A binder for the DUF5606 domain-containing protein from Myroides has to settle onto a chemically mixed surface, where hydrophobic side chains lie among charged groups and exposed backbone. Covering a greasy patch releases water and usually pays, but covering a polar group costs energy unless it finds a new partner.

The target sequence: MSLEKVLAISGKPGLFELIVQTRTGFIAESLVDGKRSTVGLKNNVSLLSEISIYTHEGEIKLFDVFKNIATKENNGEAISHKASDPELVAYFQEVLPNYDSERVYNSDIKKVLNWYNIVQKRGLIQEAFQEAVEESK

The starting design, a 70-residue minibinder: DNEVEEVIDELEELISGFSPRSRRFLQRLIDEFLDKVENEGDYTRRDFREDAASLIALFRNLLKRRILFR

Co-folded model of the target and the binder:
């Protein structure tokens, strides 16, 4: 499985793989528990590989933030997204010191850390970085 | 068919704004749609229009949602 198929779906925790498009939306499979569900056309979806995060100097790709986390953790797990808000903010400030705290909420930080840990558990962290580096050339 | 060509052109235009990796994935969705149009028995013009609308809506959503959710 490749990261370009991975979706973030508004209102649904975790990450999903797009399985098949339907007339009313699509069928998604959870990367967390493997369960499939129908996602409607009104759900907001994003390709994980295309998401950006606000900084004071513009936007940075989510996968570049993942690269910073991976470097800090030697490709291991990040801090749990269930940690206290001050711990999450301190962690994220170390990972992305220039993030725009007026546009990036604590709930967004929790999502980024949770998403990193899901991708890391699936063994996909290094694959994503190799593909991203090649495409940027 | 002119309508099919117009839908495919719109889908290909929509994906042009994505990275090469994402375009390859989204192109496969377009190819699967076209395969249905060309090969699925009992596939009506209504079926085509509904599938096209669904796929166009998905791609527009993905294009608009490149920033972290709020």
């Amino acid at each position: 499985m490749s990261l370009e198929k991975v979706l973030a779906i508004s209102g649904k925790p975790g990450l999903f793989e797009l399985i098949v498009q339907t007339r009313t939306g699509f069928i998604a499979e959870s990367l967390v528990d493997g369960k499939r569900s129908t996602v409607g056309l009104k759900n907001n979806v994003s390709l994980l590989s295309e998401i950006s995060i606000y900084t004071h100097e513009g936007e940075i790709k989510l996968f570049d933030v993942f690269k910073n986390i991976a470097t800090k953790e030697n490709n291991g797990e990040a801090i749990s997204h269930k940690a206290s808000d001050p711990e999450l903010v301190a962690y994220f400030q170390e990972v992305l010191p220039n993030y725009d705290s007026e546009r990036v909420y604590n709930s967004d930080i929790k999502k980024v850390l949770n998403w990193y840990n899901i991708v890391q558990k699936r063994g996909l962290i290094q694959e994503a970085f190799q593909e991203a580096v090649e495409e940027s050339k | 068919d002119n309508e099919v060509e117009e839908v495919i052109d719109e889908l290909e235009e929509l994906i042009s704004g994505f990275s090469p990796r994402s375009r390859r994935f989204l192109q496969r969705l377009i190819d699967e749609f076209l395969d249905k149009v060309e090969n699925e028995g009992d596939y009506t013009r209504r079926d085509f229009r509904e599938d096209a609308a669904s796929l166009i809506a998905l791609f527009r959503n993905l294009l608009k949602r490149r920033i972290l959710f709020r």

All structures and outcomes here were predicted by computation, and none was measured. Each mutant was made from the current lead, the best design up to that point, and compared with it. Swaps always refer to the binder, and target residues are identified as such.

With S54V, the story was better predicted binding. In helix 3, serine had hydrogen-bonded to target Q21 and the T22 backbone while resting against R23. Valine gave up those bonds and nestled among target Q21, T24, G25 and L41. A snug nonpolar fit was probably worth more here than bonds that water could also supply. This mutant became the current lead.

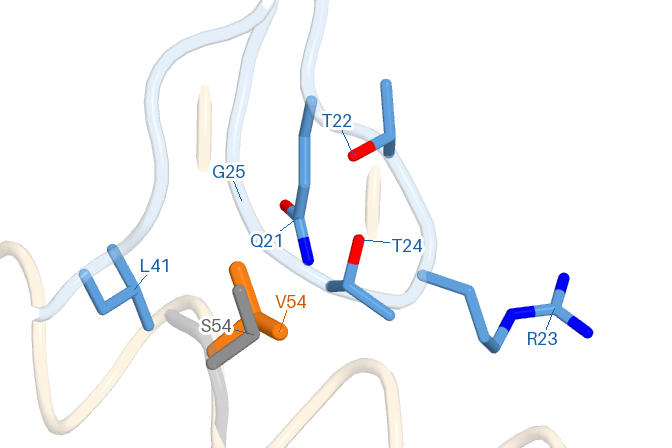
S54V beside target Q21, T24, G25 and L41, with the old side chain in gray, the new one in orange and target residues in blue. These views use one predicted model apiece and draw its polar contacts as dashes; some don't hold up in repeat predictions, and the text doesn't count them.

For V54A/R66K, the computed result was a loss relative to the current lead. Alanine reached only target R23, abandoning valine's niche. At the end of helix 3, R66 had leaned on target E50 and paired its backbone with that of target S52, whereas lysine held no lasting contact. Either swap could have been responsible, and neither was kept.

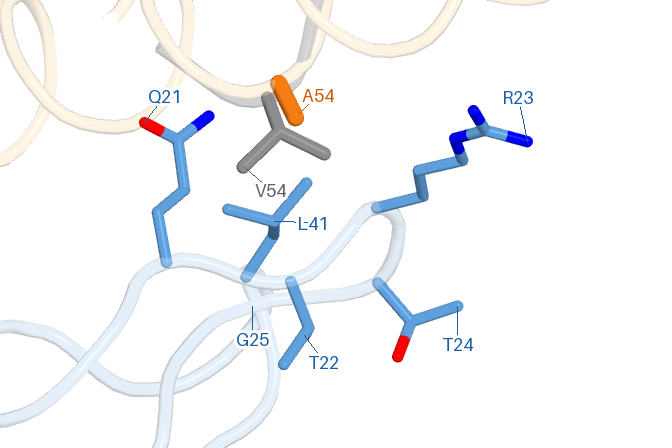
V54A against target residues Q21 to G25 and L41.

With L68D in place, the modelled complex stayed about as strong as before. In the binder's tail, leucine had touched target I53, D108 and W115 and made a backbone hydrogen bond to S52. Aspartate lost these and put a negative charge near target D108, while binder N61 gained contact with target V45. That looks like a poor trade, so the contacts do not explain the tie. The lead kept its leucine.

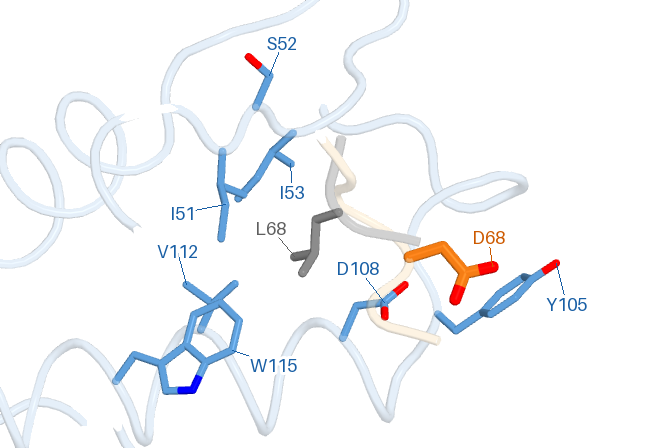
L68D near target S52, I53, D108 and W115.

The short version for G17R/I67Y was better expected binding. Position 17, in helix 1, had no persistent target contact with either residue. In the tail, tyrosine preserved isoleucine's contacts with target Y54 and E59, added S52, and hydrogen-bonded to E59. A broad ring with a polar tip plausibly suited these strands, making I67Y the likelier contributor, though it was not tested alone. Both swaps were carried forward.

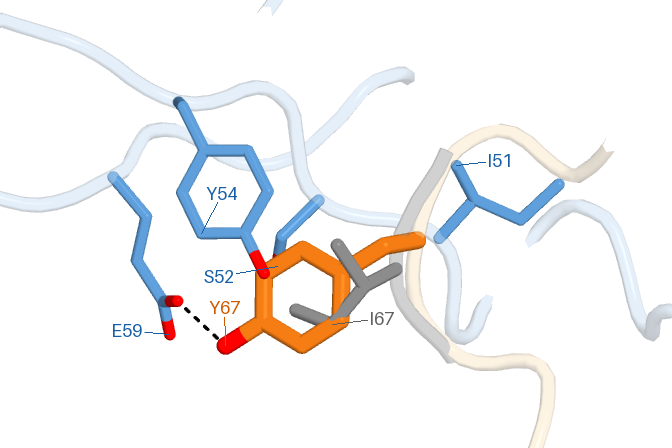
I67Y alongside target S52, Y54 and E59.

All told, R21W/D51W was predicted to bind more weakly. In helix 2, R21 had formed a salt bridge with target E4 and hydrogen bonds to the backbone of target E127 and Q130. Tryptophan simply lay against target S49 and F63. In helix 3, W51 spread over target Q21, T22 and R23 but lost aspartate's salt bridge to R23. The added bulk apparently did not repay the lost polar interactions, and the lead stood.

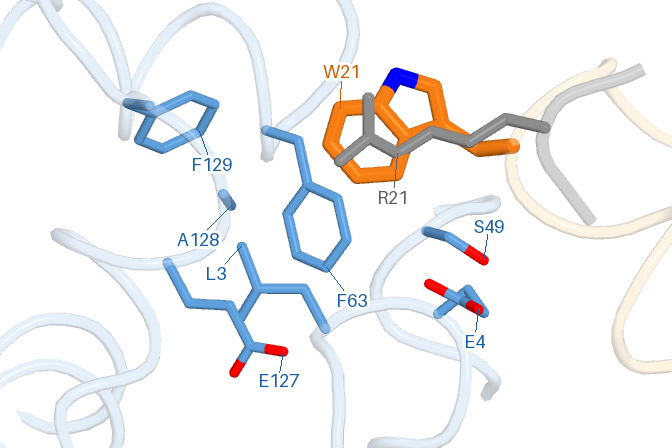
R21W among target E4, S49, F63 and E127.

When F18R/F25K was examined, predicted binding was greatly diminished. F18, in the loop before helix 2, had rested on target E50, and F25, within that helix, had covered target E4, K5 and L47. The mutant could not be placed reliably on the target, so its contacts are unknown. Replacing aromatic rings with positive charges may have removed an anchor, especially beside target L47 and the positive K5. Both swaps were dropped.

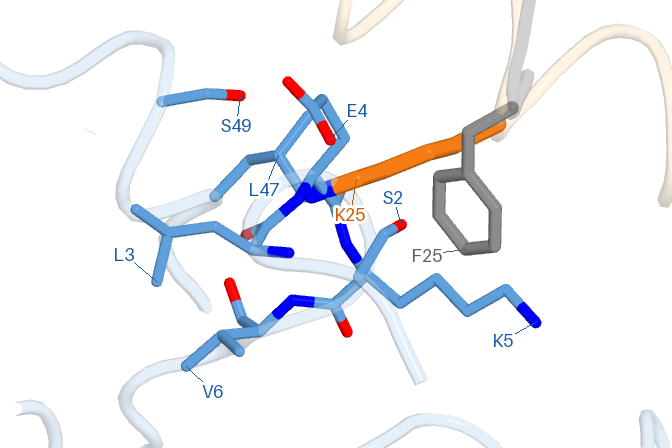
F25K laid onto the earlier design's pose, near target E4, K5 and L47.

For L68I/F69N, the upshot was better computed binding. Isoleucine retained leucine's contacts with target I51, I53, D108, V112 and W115, added K111, and made backbone hydrogen bonds to target S52 and K111. Asparagine gave up phenylalanine's contacts with target K111 and W115 but hydrogen-bonded to D108 and the R103 backbone. The tail seemed to match its mixed surroundings better, and the pair entered the lead together.

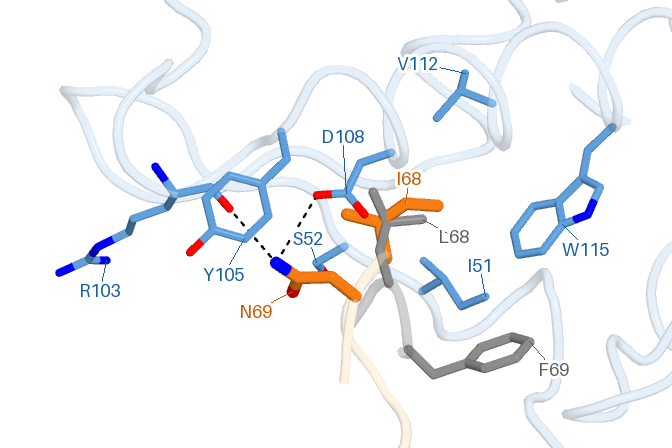
L68I/F69N amid target I51, S52, R103, D108 and W115.

Binding was then assessed for V54S, and the prediction was a loss against the current lead. Serine recovered its hydrogen bonds to target Q21 and the T22 backbone but let go of T24, G25 and L41. This reversal is a useful control, because valine's advantage held even with a remodelled tail. Valine stayed.

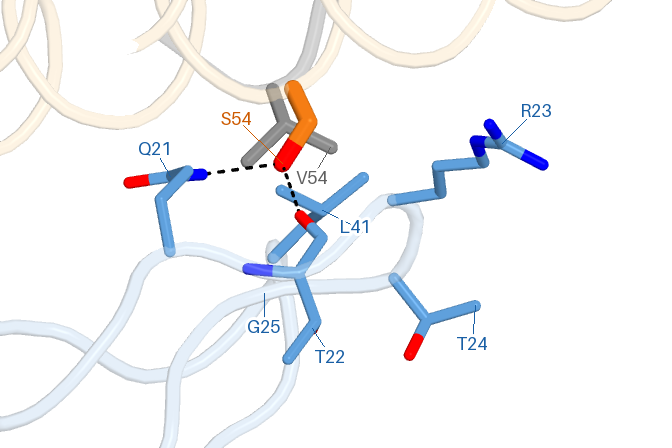
V54S beside target residues Q21 to G25 and L41.

Owing to F18M/R21L/L62I/R65N, the modelled complex strengthened. Methionine kept the loop's contact with target E50. Leucine 21 lay against target E4, S49 and F63, and binder R24 took over the salt bridge to E4. Nearby, binder S22 gained hydrogen bonds to the backbone of target S49 and E50.

In helix 3, position 62 exchanged target V45 and S46 for E50 while keeping L47. N65 bonded to the target V45 backbone, where arginine had bonded to target S10 and S46. Smaller side chains may have allowed closer seating, but no single swap can take the credit. All four were kept.

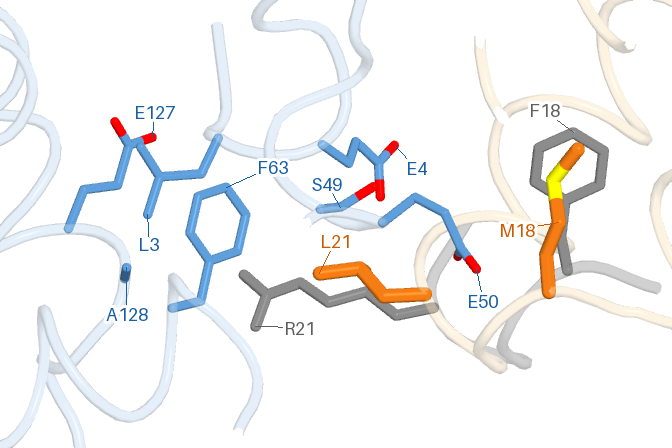
R21L and F18M near target E4, S49, E50 and F63.

In short, M18F/L55I was expected to bind worse. Phenylalanine touched target E50 just as methionine had, but the bond from binder S22 to that residue's backbone disappeared. In helix 3, isoleucine only grazed target Q21, which leucine had pressed against. Both swaps preserved hydrophobic character, which suggests that shape was the problem. The lead was unchanged.

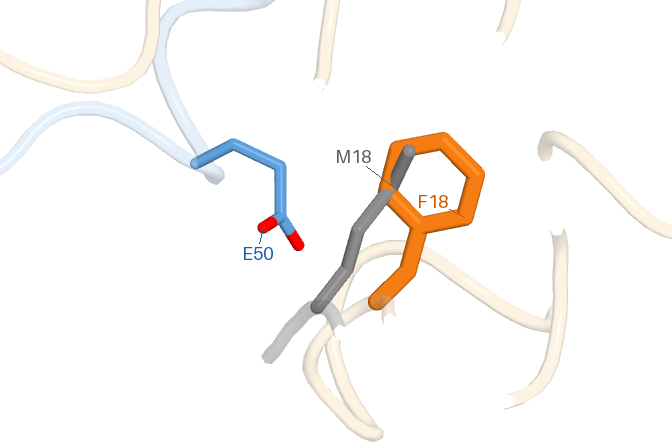
M18F next to target E50.

On balance, S22Y bound more weakly in the prediction. This helix 2 serine had hydrogen-bonded to both the side chains and the backbone of target S49 and E50. Tyrosine replaced that network with packing against target E4, S49 and F63, while binder S19 lost a bond to target E50 and binder L21 lost target E4 and S49. The ring probably crowded a spot suited to a small hydroxyl, so serine was retained.

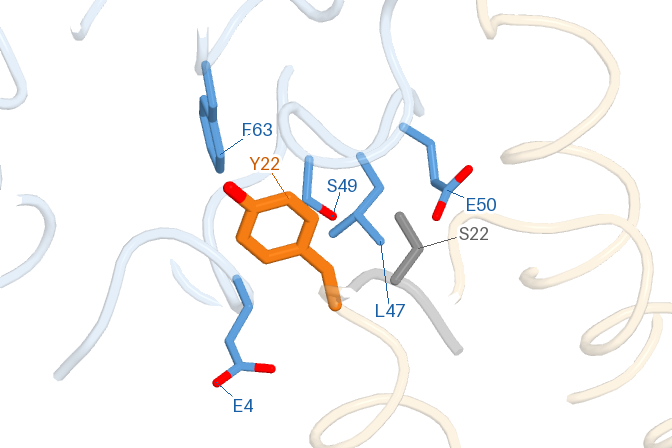
S22Y among target E4, S49, E50 and F63.

Next I62Y/N65H was examined, and computed binding was reduced. Tyrosine reached target L7, V45, S46 and L47 but left E50. Histidine bonded to target N44 and S46 instead of the V45 backbone. Over in helix 2, S22, F25 and R28 each lost an interaction. Larger residues on one helix may have unsettled the other, a reason to look beyond the mutated site. Neither swap was adopted.

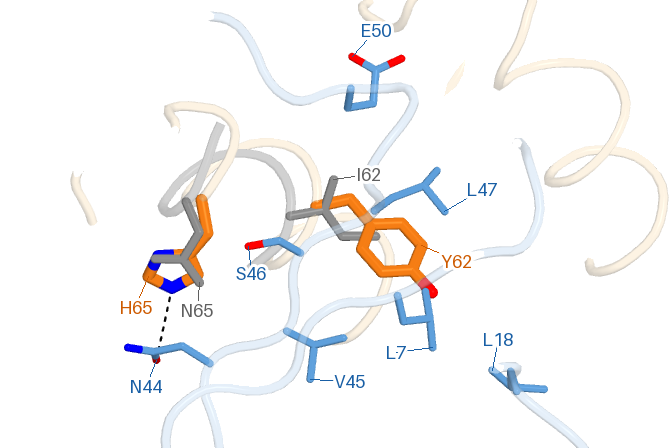
I62Y/N65H by target L7 and residues N44 to L47.

The story for M18F/V54N/N65K/Y67F was far worse predicted binding. N54 hydrogen-bonded to the backbone of target T22 and G25 but lost valine's contacts with Q21 and L41. K65 merely brushed the target, without the bond to its V45 backbone. F67 kept the ring's packing but lacked the hydroxyl for target E59. F18 still touched target E50, although binder S22 lost its bonds to the target backbone. Several costs probably accumulated, and the mutant was set aside.

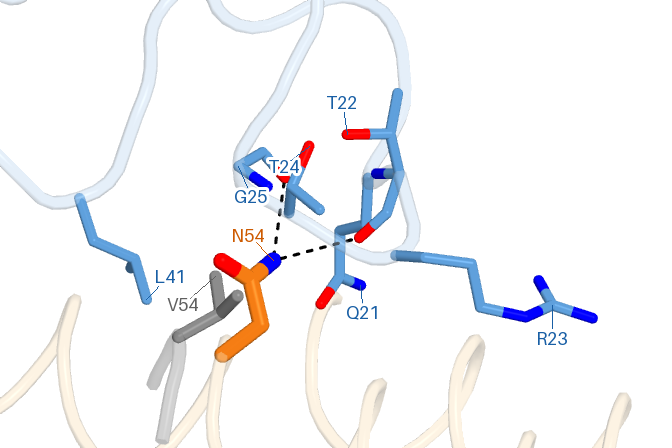
V54N against target T22, R23, T24, G25 and L41.

For M18F/L21E/D47E/V54S, the calculation returned a loss relative to the current lead. F18 kept contact with target E50, and E47 preserved the salt bridge to target R23. Glutamate 21, however, lost leucine's packing and only skimmed target E4, a like charge, while serine again left valine's niche. V54S had already been unfavorable alone, so it plausibly contributed here. The lead stood.

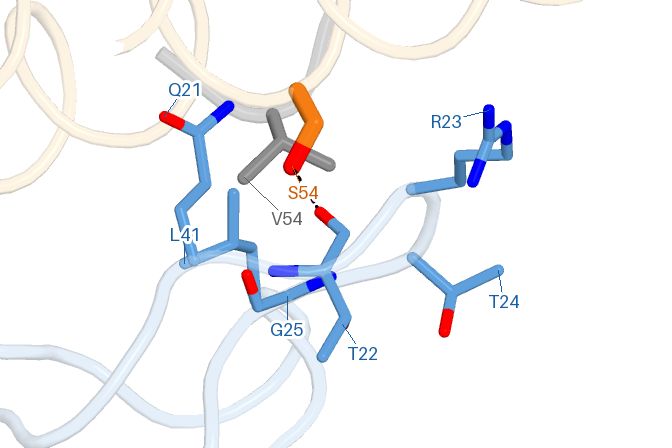
V54S near target T22, R23, G25 and L41.

Owing to F25W/N61M, the predicted complex weakened. Tryptophan touched the same target residues as phenylalanine: E4, K5, L18 and L47. In helix 3, methionine lay against target L41, N44 and V45 but could not replace asparagine's hydrogen bond to the V45 backbone. Binder E40 and R66 also lost salt bridges, and S22 lost a bond to the target backbone. Extra nonpolar surface seemingly failed to cover these losses, and both swaps were discarded.

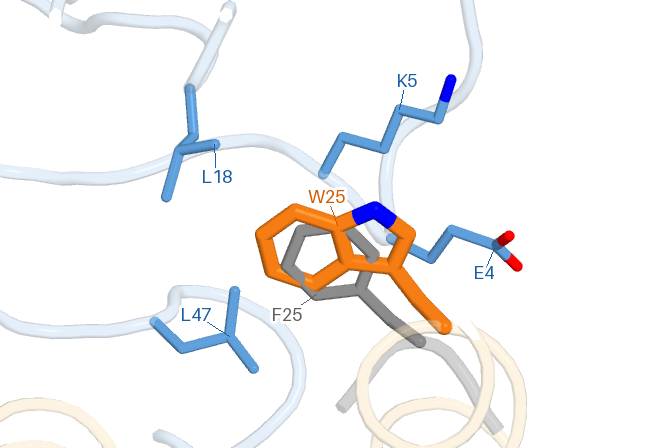
F25W over target E4, K5, L18 and L47.

The short version for N61T/N65S was little change in expected binding. Threonine maintained the hydrogen bond to the target V45 backbone and also packed against that residue. Serine stayed on target S46 but lost position 65's own bond to V45. That bond may therefore be dispensable while position 61 still supplies one. The lead retained both asparagines.

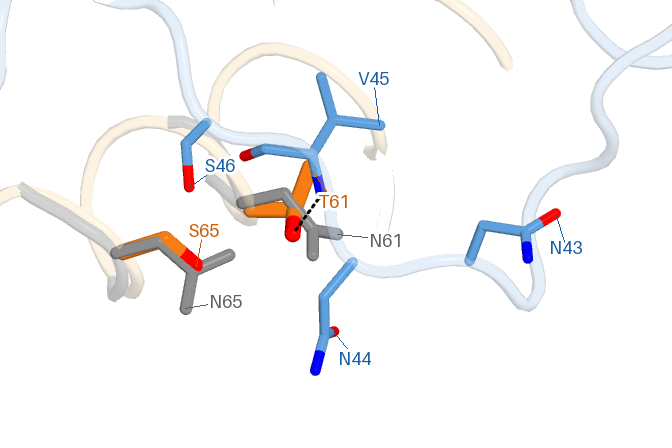
N61T/N65S along target N43, N44, V45 and S46.

All told, D47Q was predicted to bind about the same. Glutamine still rested against target R23 but, being neutral, formed no salt bridge, and binder E40 lost its bridge to R23 too. Binder R70 gained contact with target Y105. Charge pairs often add little when water competes for them, which may have been the case here. Aspartate stayed.

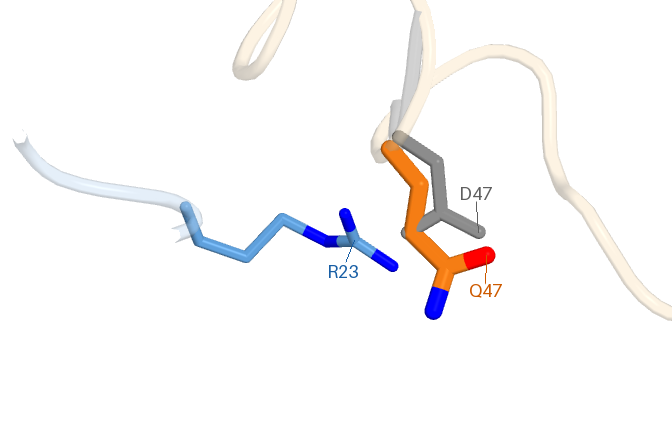
D47Q beside target R23.

When R24H/F25D/K36Y/E50W was examined, modelled binding was diminished. Histidine lost arginine's salt bridge to target E4. Aspartate 25 remained near target E4 and K5 but no longer covered the hydrophobic L18 and L47. Binder Y36 removed a like charge near target R23 while scarcely reaching it, and binder W50 lay against R23 as glutamate had. The losses at positions 24 and 25 seem the likeliest cause, though neither was isolated. None of the swaps was kept.

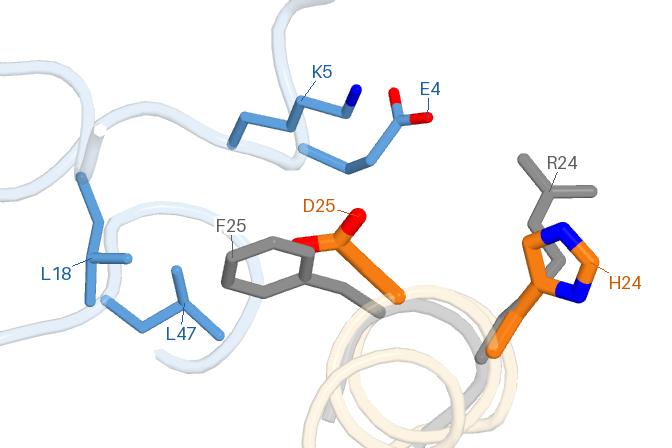
F25D and R24H near target E4, K5, L18 and L47.

The best design overall was the lead established by F18M/R21L/L62I/R65N, which also carried G17R, S54V, I67Y, L68I and F69N. It was predicted to bind far better than the starting design, with a confidently modelled interface.

Its sequence: DNEVEEVIDELEELISRMSPLSRRFLQRLIDEFLDKVENEGDYTRRDFREDAAVLIALFRNILKNRYINR

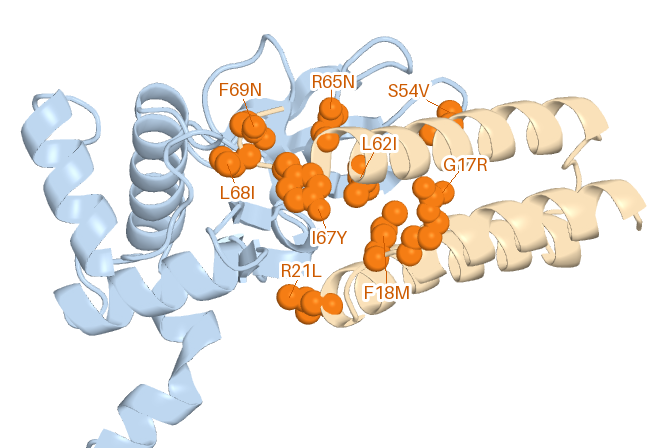
The whole final complex, with the target in pale blue, the binder in pale orange and side chains that differ from the start as orange spheres.

For this target, the predictions favor well-fitted nonpolar side chains interspersed with small hydrogen-bonding ones. The clearest evidence, from single swaps, supports valine at binder position 54, against the target's T24 and G25 loop and L41, and serine at 22, bonded to target S49 and E50. Combined swaps suggest phenylalanine at 25 over target L18 and L47, methionine at 18, and aliphatic residues at 21, 55 and 62. They also point to compact polar residues at 61 and 65, with a hydrogen bond to the target V45 backbone. In the tail, they favor tyrosine at 67 for target E59, then isoleucine and asparagine near target W115 and D108, although the tolerated L68D leaves the need for a hydrophobe at 68 uncertain.

The negative charge at binder position 47 appeared optional. The predictions argue against serine at 54 and a bulky ring at 22 and, less directly, against alanine or asparagine at 54, a charge at 25, and larger side chains that gain contact at the expense of existing hydrogen bonds.